Engineer: What is the target?

Analyst: It is a YbaB/EbfC family nucleoid-associated protein from Nonomuraea africana, possibly just one domain of it. The site is mostly helical, with hydrophobic patches bordered by charged side chains.

Engineer: The target sequence is: MFDFDPAGMGPEALERIGRRAEDSMRALAAAMENLTELSGEGEAAEGRVRAVVESDGTLRELRFDPRAMRLGSEELAQAATEAVRLAQRAVRERVEESVRGLAALPDDLEAAGRQLDEVREVFSAALAARRR

The starting design, an 83-residue minibinder, is: STYKMRVAFYLIFSYLGKKKKLPEEEVEELVEEAAEIYELILEMDLKDAEELLEIFEQKENISPFIIELLRFMVKKAKRRKRR

Computed backbone of the complex, before any changes:
Amino acid sequence: MFDFDPAGMGPEALERIGRRAEDSMRALAAAMENLTELSGEGEAAEGRVRAVVESDGTLRELRFDPRAMRLGSEELAQAATEAVRLAQRAVRERVEESVRGLAALPDDLEAAGRQLDEVREVFSAALAARRR
Amino acid sequence: STYKMRVAFYLIFSYLGKKKKLPEEEVEELVEEAAEIYELILEMDLKDAEELLEIFEQKENISPFIIELLRFMVKKAKRRKRR
């Protein structure tokens, strides 16, 4: 949606519009970076069991402090389950925050699909030409 | 691996697709195409990928969203290849 009339704008208004566009692209870049680096962490048994999960919720790491081995098997399993659940909750909250920042993006996804196809075709052709 | 990039594409396109009420199938197609572009960037010489990005940056009909997505892909490919 256009939010300005170029014929009626002075230099200061044009500068503010350009700064706003730059801020939007910076927010998009930050969101993309966050989403590729996000993880969630959870602890149980007073920090003796720790879990780390990826942005999609899959388990990356489960660690047991040596003192966790004093727990019975049932207690240890419950602590591990709790740590994983807490980690998954933590990463889900961070993902939701990251994507909420994308609300101002252009939403013409049909055009985006056509442009992605054009990009893919150009990059594919360039790679094929290089192989010859 | 490209898994983290694919997850990021999915999260972005799923969010945008929800706003536009797109079927999940169309979201998955967009994700797959973005992932294919990233894989092509990883396979080519980074200098060639940067030159192609510059060409797209000069085009008048390419949305800023696509340009920023490409910039991010090239940036991540550069970091991966430095290792």

How do they meet?

Analyst: The binder's first and fourth helices cover target L28, M32, L35 and L102, while its middle two gather around target L116, V119 and F123. Every structure and binding outcome here comes from a prediction model, not from measurement.

Engineer: The starting design is our parent. What about a round with D45E and I62T?

Analyst: Both sit in binder loops, where D45 grazes target R130 and I62 rests against target Q115. Computed binding is essentially unchanged, so the parent stays. E45 finds no lasting partner and T62 only brushes Q115, suggesting that neither original contact is critical.

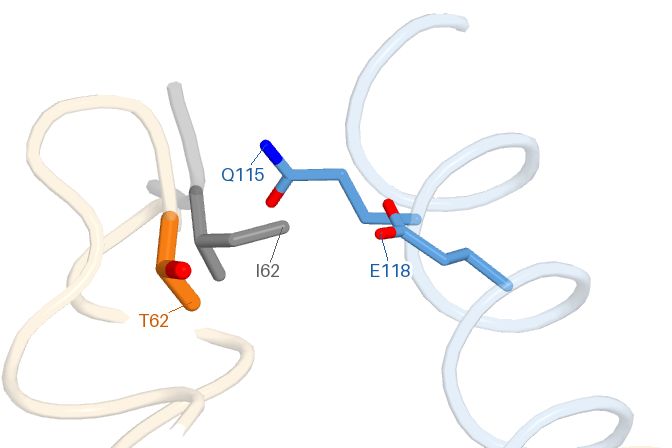
I62T beside target Q115 and E118, with the old side chain in gray, the new one in orange and target residues in blue. Throughout, dashed lines are the polar contacts of just the one model drawn; the text counts only contacts that most of the models share.

Engineer: What does A49F do?

Analyst: A49, in the binder's third helix, only just reaches target F123. Computed binding goes down, and the replacement is dropped. The new ring does meet F123, but binder M44 loses target L127. The extra bulk may displace neighbours in an already filled region.

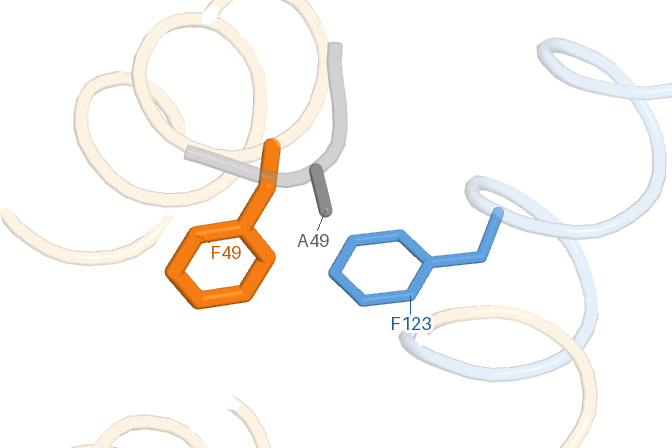
A49F next to target F123.

Engineer: And L52R, in the same helix?

Analyst: Binder L52 lies against target F123. Computed binding goes down sharply, and we keep the parent. The variant cannot be placed reliably on the target, probably because arginine brings a charge into a hydrophobic cluster.

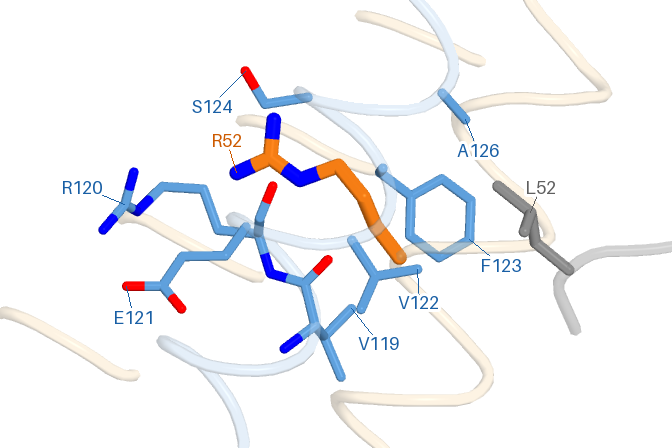
L52R, laid onto the parent's pose, with target V119, F123, A126 and their neighbours.

Engineer: How about E36K with K76M?

Analyst: In the binder's second helix, E36 forms a salt bridge with target R120. K76, in the fourth, pairs with target E33 and E37 and hydrogen-bonds to T36. Computed binding holds about level, and neither replacement is kept. K36 still touches R120, while M76 skims T36. Those salt bridges seem dispensable, perhaps partly because binder R79 picks up target E37.

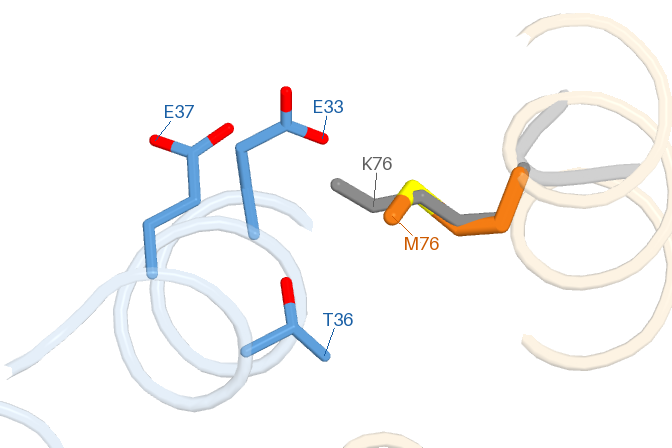
K76M with target E33, T36 and E37.

Engineer: What happens with K4E?

Analyst: K4, in the binder's first helix, sits near the like charge of target R60. With the charge reversed, computed binding goes down, so lysine stays. E4 makes no stable contact. Target E54 and D56 are also nearby, so an acid may meet more repulsion than attraction.

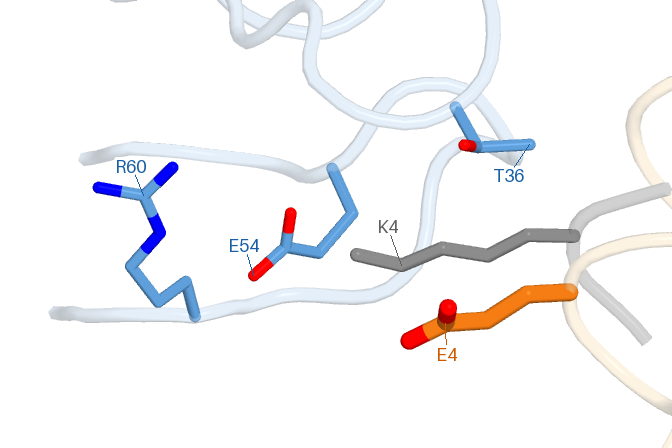
K4E near target T36, E54 and R60.

Engineer: What about L22V?

Analyst: This binder loop residue leans on target L109. There is no real change in computed binding, and the parent stands. Valine still reaches L109, so a shorter hydrophobic side chain appears sufficient.

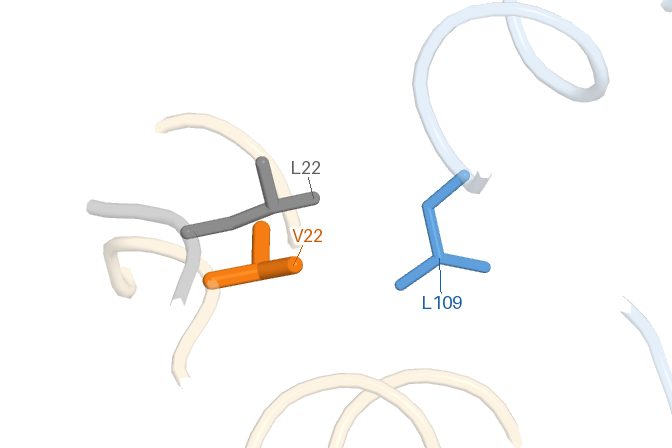
L22V beside target L109.

Engineer: How does a round with Y15D and E68H fare?

Analyst: Y15, in the binder's first helix, covers target V99 and L102, and E68, in the fourth, touches target L28. Computed binding goes down, and both are discarded. D15 retains only V99, while H68 shifts to target M25 and A29. Putting an acid on a hydrophobic patch is a plausible cost, but the two effects cannot be separated.

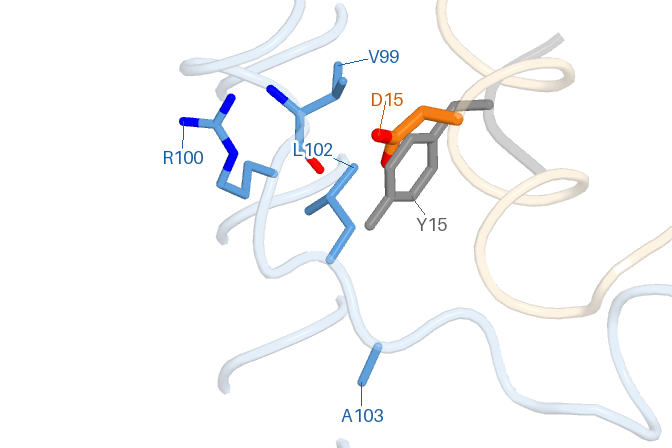
Y15D with target V99, R100, L102 and A103.

Engineer: And F56L?

Analyst: From the binder's third helix, F56 spans target E118, V119, V122 and F123. Computed binding stays much the same, as does the parent. Leucine keeps V119 and F123, which may be the contacts that matter most here.

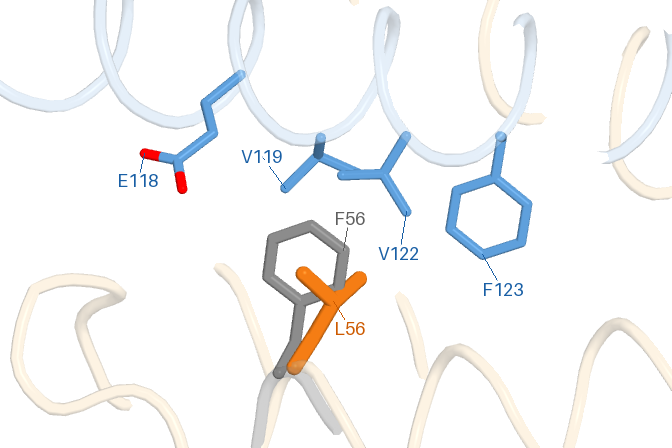
F56L among target E118, V119, V122 and F123.

Engineer: What comes of E43Y?

Analyst: E43, in the binder's second helix, touches target L127 and pairs with R131. The replacement leaves computed binding about where it was and is not adopted. Tyrosine loses the salt bridge and hardly meets L127, so this edge position seems to contribute little.

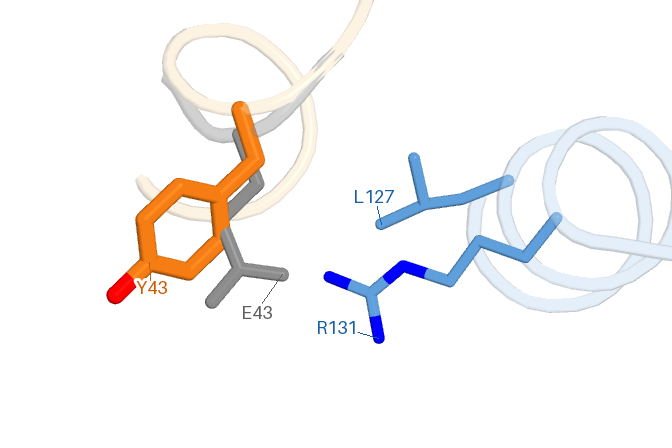
E43Y near target L127 and R131.

Engineer: What about L11N?

Analyst: L11, in the binder's first helix, nestles against target L35 and V95. Computed binding goes up, and this design becomes the parent. Asparagine keeps both contacts, while binder K4 gains a salt bridge to target E54, and binder F65 and I67 reach target M32 and M25. The binder may settle differently, though the local contacts do not explain why a polar residue helps.

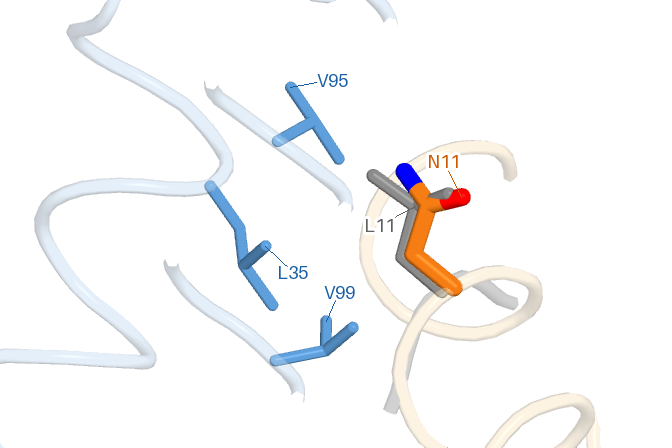
L11N with target L35, V95 and V99.

Engineer: On that parent, what does D48Y do?

Analyst: D48, in the binder's third helix, makes a salt bridge with target R130. Computed binding goes down, so aspartate remains. Tyrosine lies against target A126 and R130, but that contact apparently does not repay the lost charge pairing.

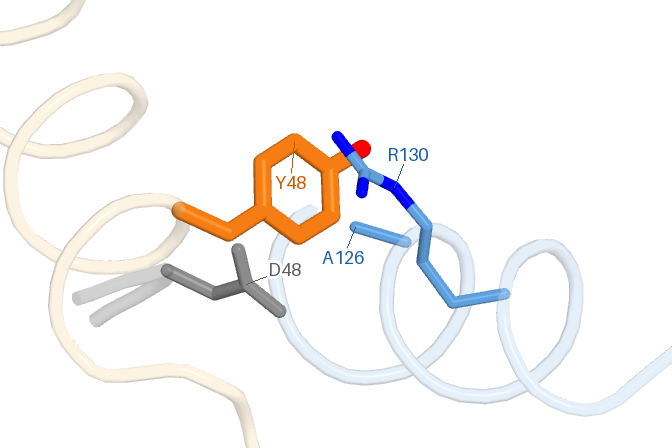
D48Y beside target A126 and R130.

Engineer: And K4I together with L52R?

Analyst: Binder K4 now touches target T36 and D56 and pairs with E54, while L52 still meets target F123. Computed binding goes down steeply, and neither is carried forward. No dependable binding arrangement emerges. L52R did the same alone, so this says little about isoleucine at position 4.

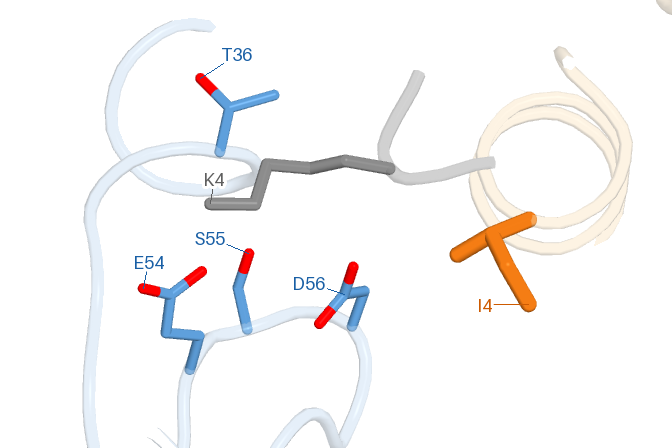
K4I, laid onto the parent's pose, with target T36, E54, S55 and D56.

Engineer: How about L40S?

Analyst: L40, in the binder's second helix, contacts target F123 and S124. Computed binding hardly moves, and the parent is retained. Serine only grazes those residues and L127, and binder E33 loses its bridge to target R120. The other hydrophobic side chains around F123 may be enough to compensate.

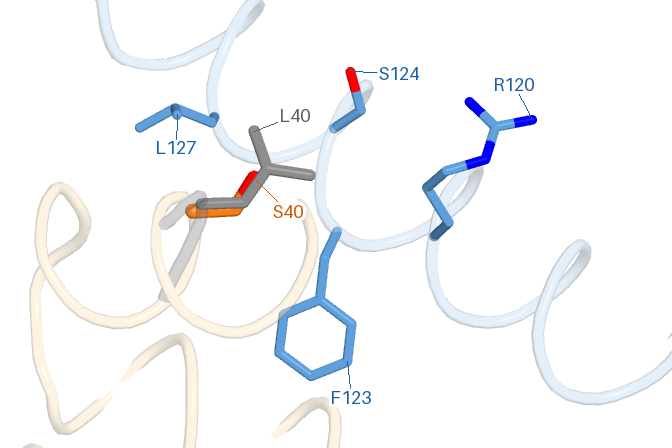
L40S with target R120, F123, S124 and L127.

Engineer: What happens with E68T?

Analyst: In this parent, binder E68 lies against target M25, L28 and M32. Computed binding goes up, making this the new parent. Threonine touches M25, L28 and A29, while binder F9 reaches target M32 and binder I12 reaches target L28. A small, uncharged side chain probably suits this hydrophobic face and lets the first helix approach.

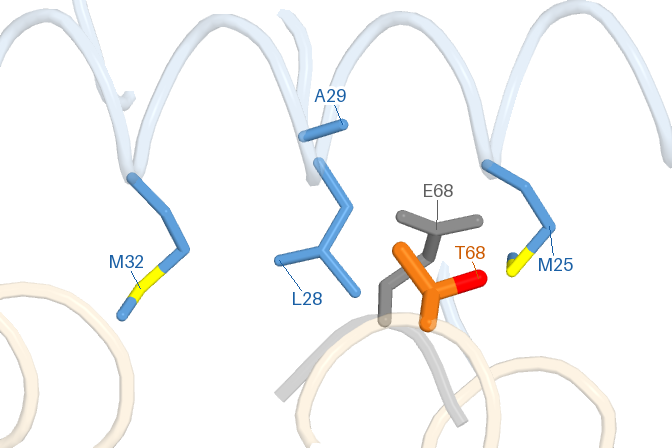
E68T against target M25, L28, A29 and M32.

Engineer: What about K4Y?

Analyst: Binder K4 contacts target E54 and D56, forming a salt bridge with E54. Computed binding goes down by a wide margin, so lysine is kept. Tyrosine touches and hydrogen-bonds to E54 but offers no charge. Together with K4E, this suggests that the acidic patch favors a positive partner.

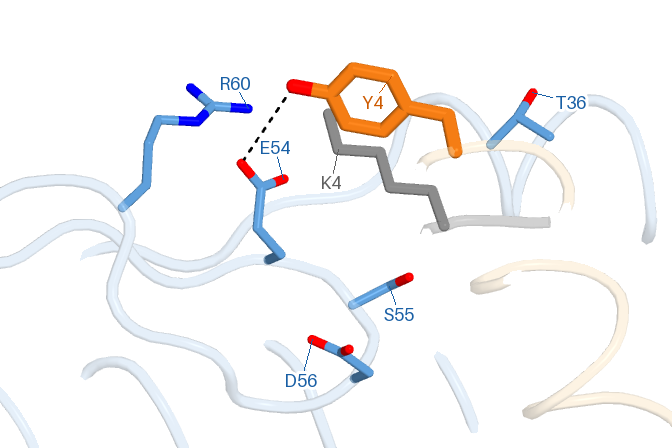
K4Y near target T36, E54, S55, D56 and R60.

Engineer: And a round with D48E and T68Y?

Analyst: Binder D48 pairs with target R130, and T68 meets target M25, L28 and A29. For the pair, computed binding goes down, and the parent stays. E48 preserves the salt bridge. Y68 keeps M25 and L28, but binder F9 and I12 lose their recently gained contacts. The bulky ring is the likelier cause, though this round does not isolate it.

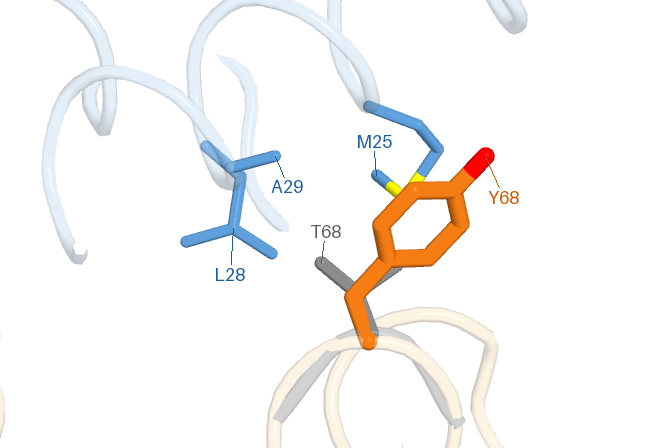
T68Y with target M25, L28 and A29.

Engineer: What do Y3R and Y15F do together?

Analyst: Both are in the binder's first helix, Y3 against target D56 and Y15 against target V99 and L102. Computed binding goes up, and both enter the parent. R3 still touches D56 and hydrogen-bonds to its backbone, while F15 adds target A103. Arginine may suit the acidic surroundings and phenylalanine the hydrophobic patch, but neither can be credited alone.

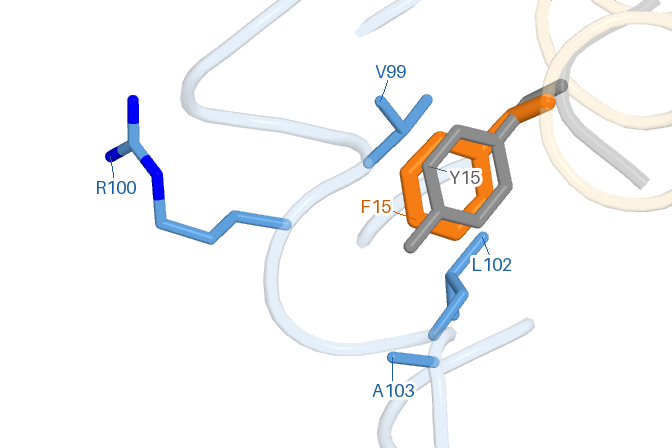
Y15F with target V99, R100, L102 and A103.

Engineer: What about D48E by itself?

Analyst: Binder D48 still forms its salt bridge with target R130. Computed binding is about the same, so the parent is unchanged. Glutamate only brushes target A126 and R130, while binder K19 gains a bridge to target D107. This points further toward T68Y as the earlier liability, although the parent differs.

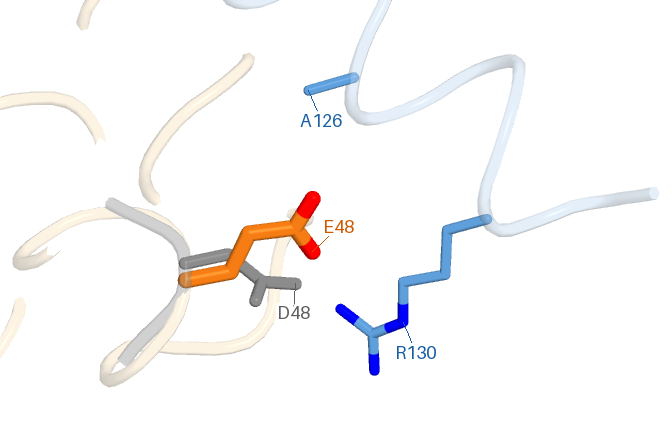
D48E beside target A126 and R130.

Engineer: Which design is best overall?

Analyst: The one carrying Y3R, L11N, Y15F and E68T. Its computed binding is far above the starting design's, and its interface is predicted with confidence. Its sequence is: STRKMRVAFYNIFSFLGKKKKLPEEEVEELVEEAAEIYELILEMDLKDAEELLEIFEQKENISPFIITLLRFMVKKAKRRKRR

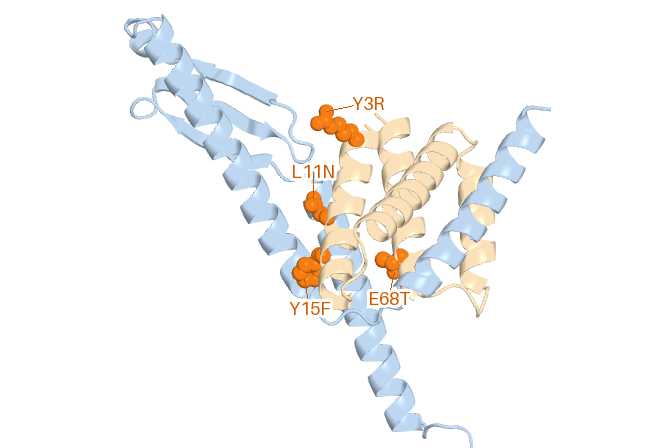
The whole final complex, with the target in pale blue, the binder in pale orange and side chains that differ from the start as orange spheres.

Engineer: So what does this target want from a binder?

Analyst: The predictions favor hydrophobic cover on two regions. Binder I37, I41, M44, L52, F56 and L70 surround target V119 and F123. Binder I12, F15, L16, F65, L69 and F72 cover the face running from target L28 and M32 to L102 and L105. Most of these were never varied, so their importance is inferred from contacts.

They also favor lysine at binder position 4 for target E54, an acid at 48 near target R130, and a small, uncharged threonine at 68. Asparagine is preferred to leucine at 11, for unclear reasons, and R3 and F15 are favored as a pair. Positions 22, 40, 43 and 56 tolerate the replacements tried.

The predictions argue against arginine at 52, a large ring at 48 or 49, and glutamate or tyrosine at 4. Less certainly, they disfavor an acid at 15 and bulk at 68.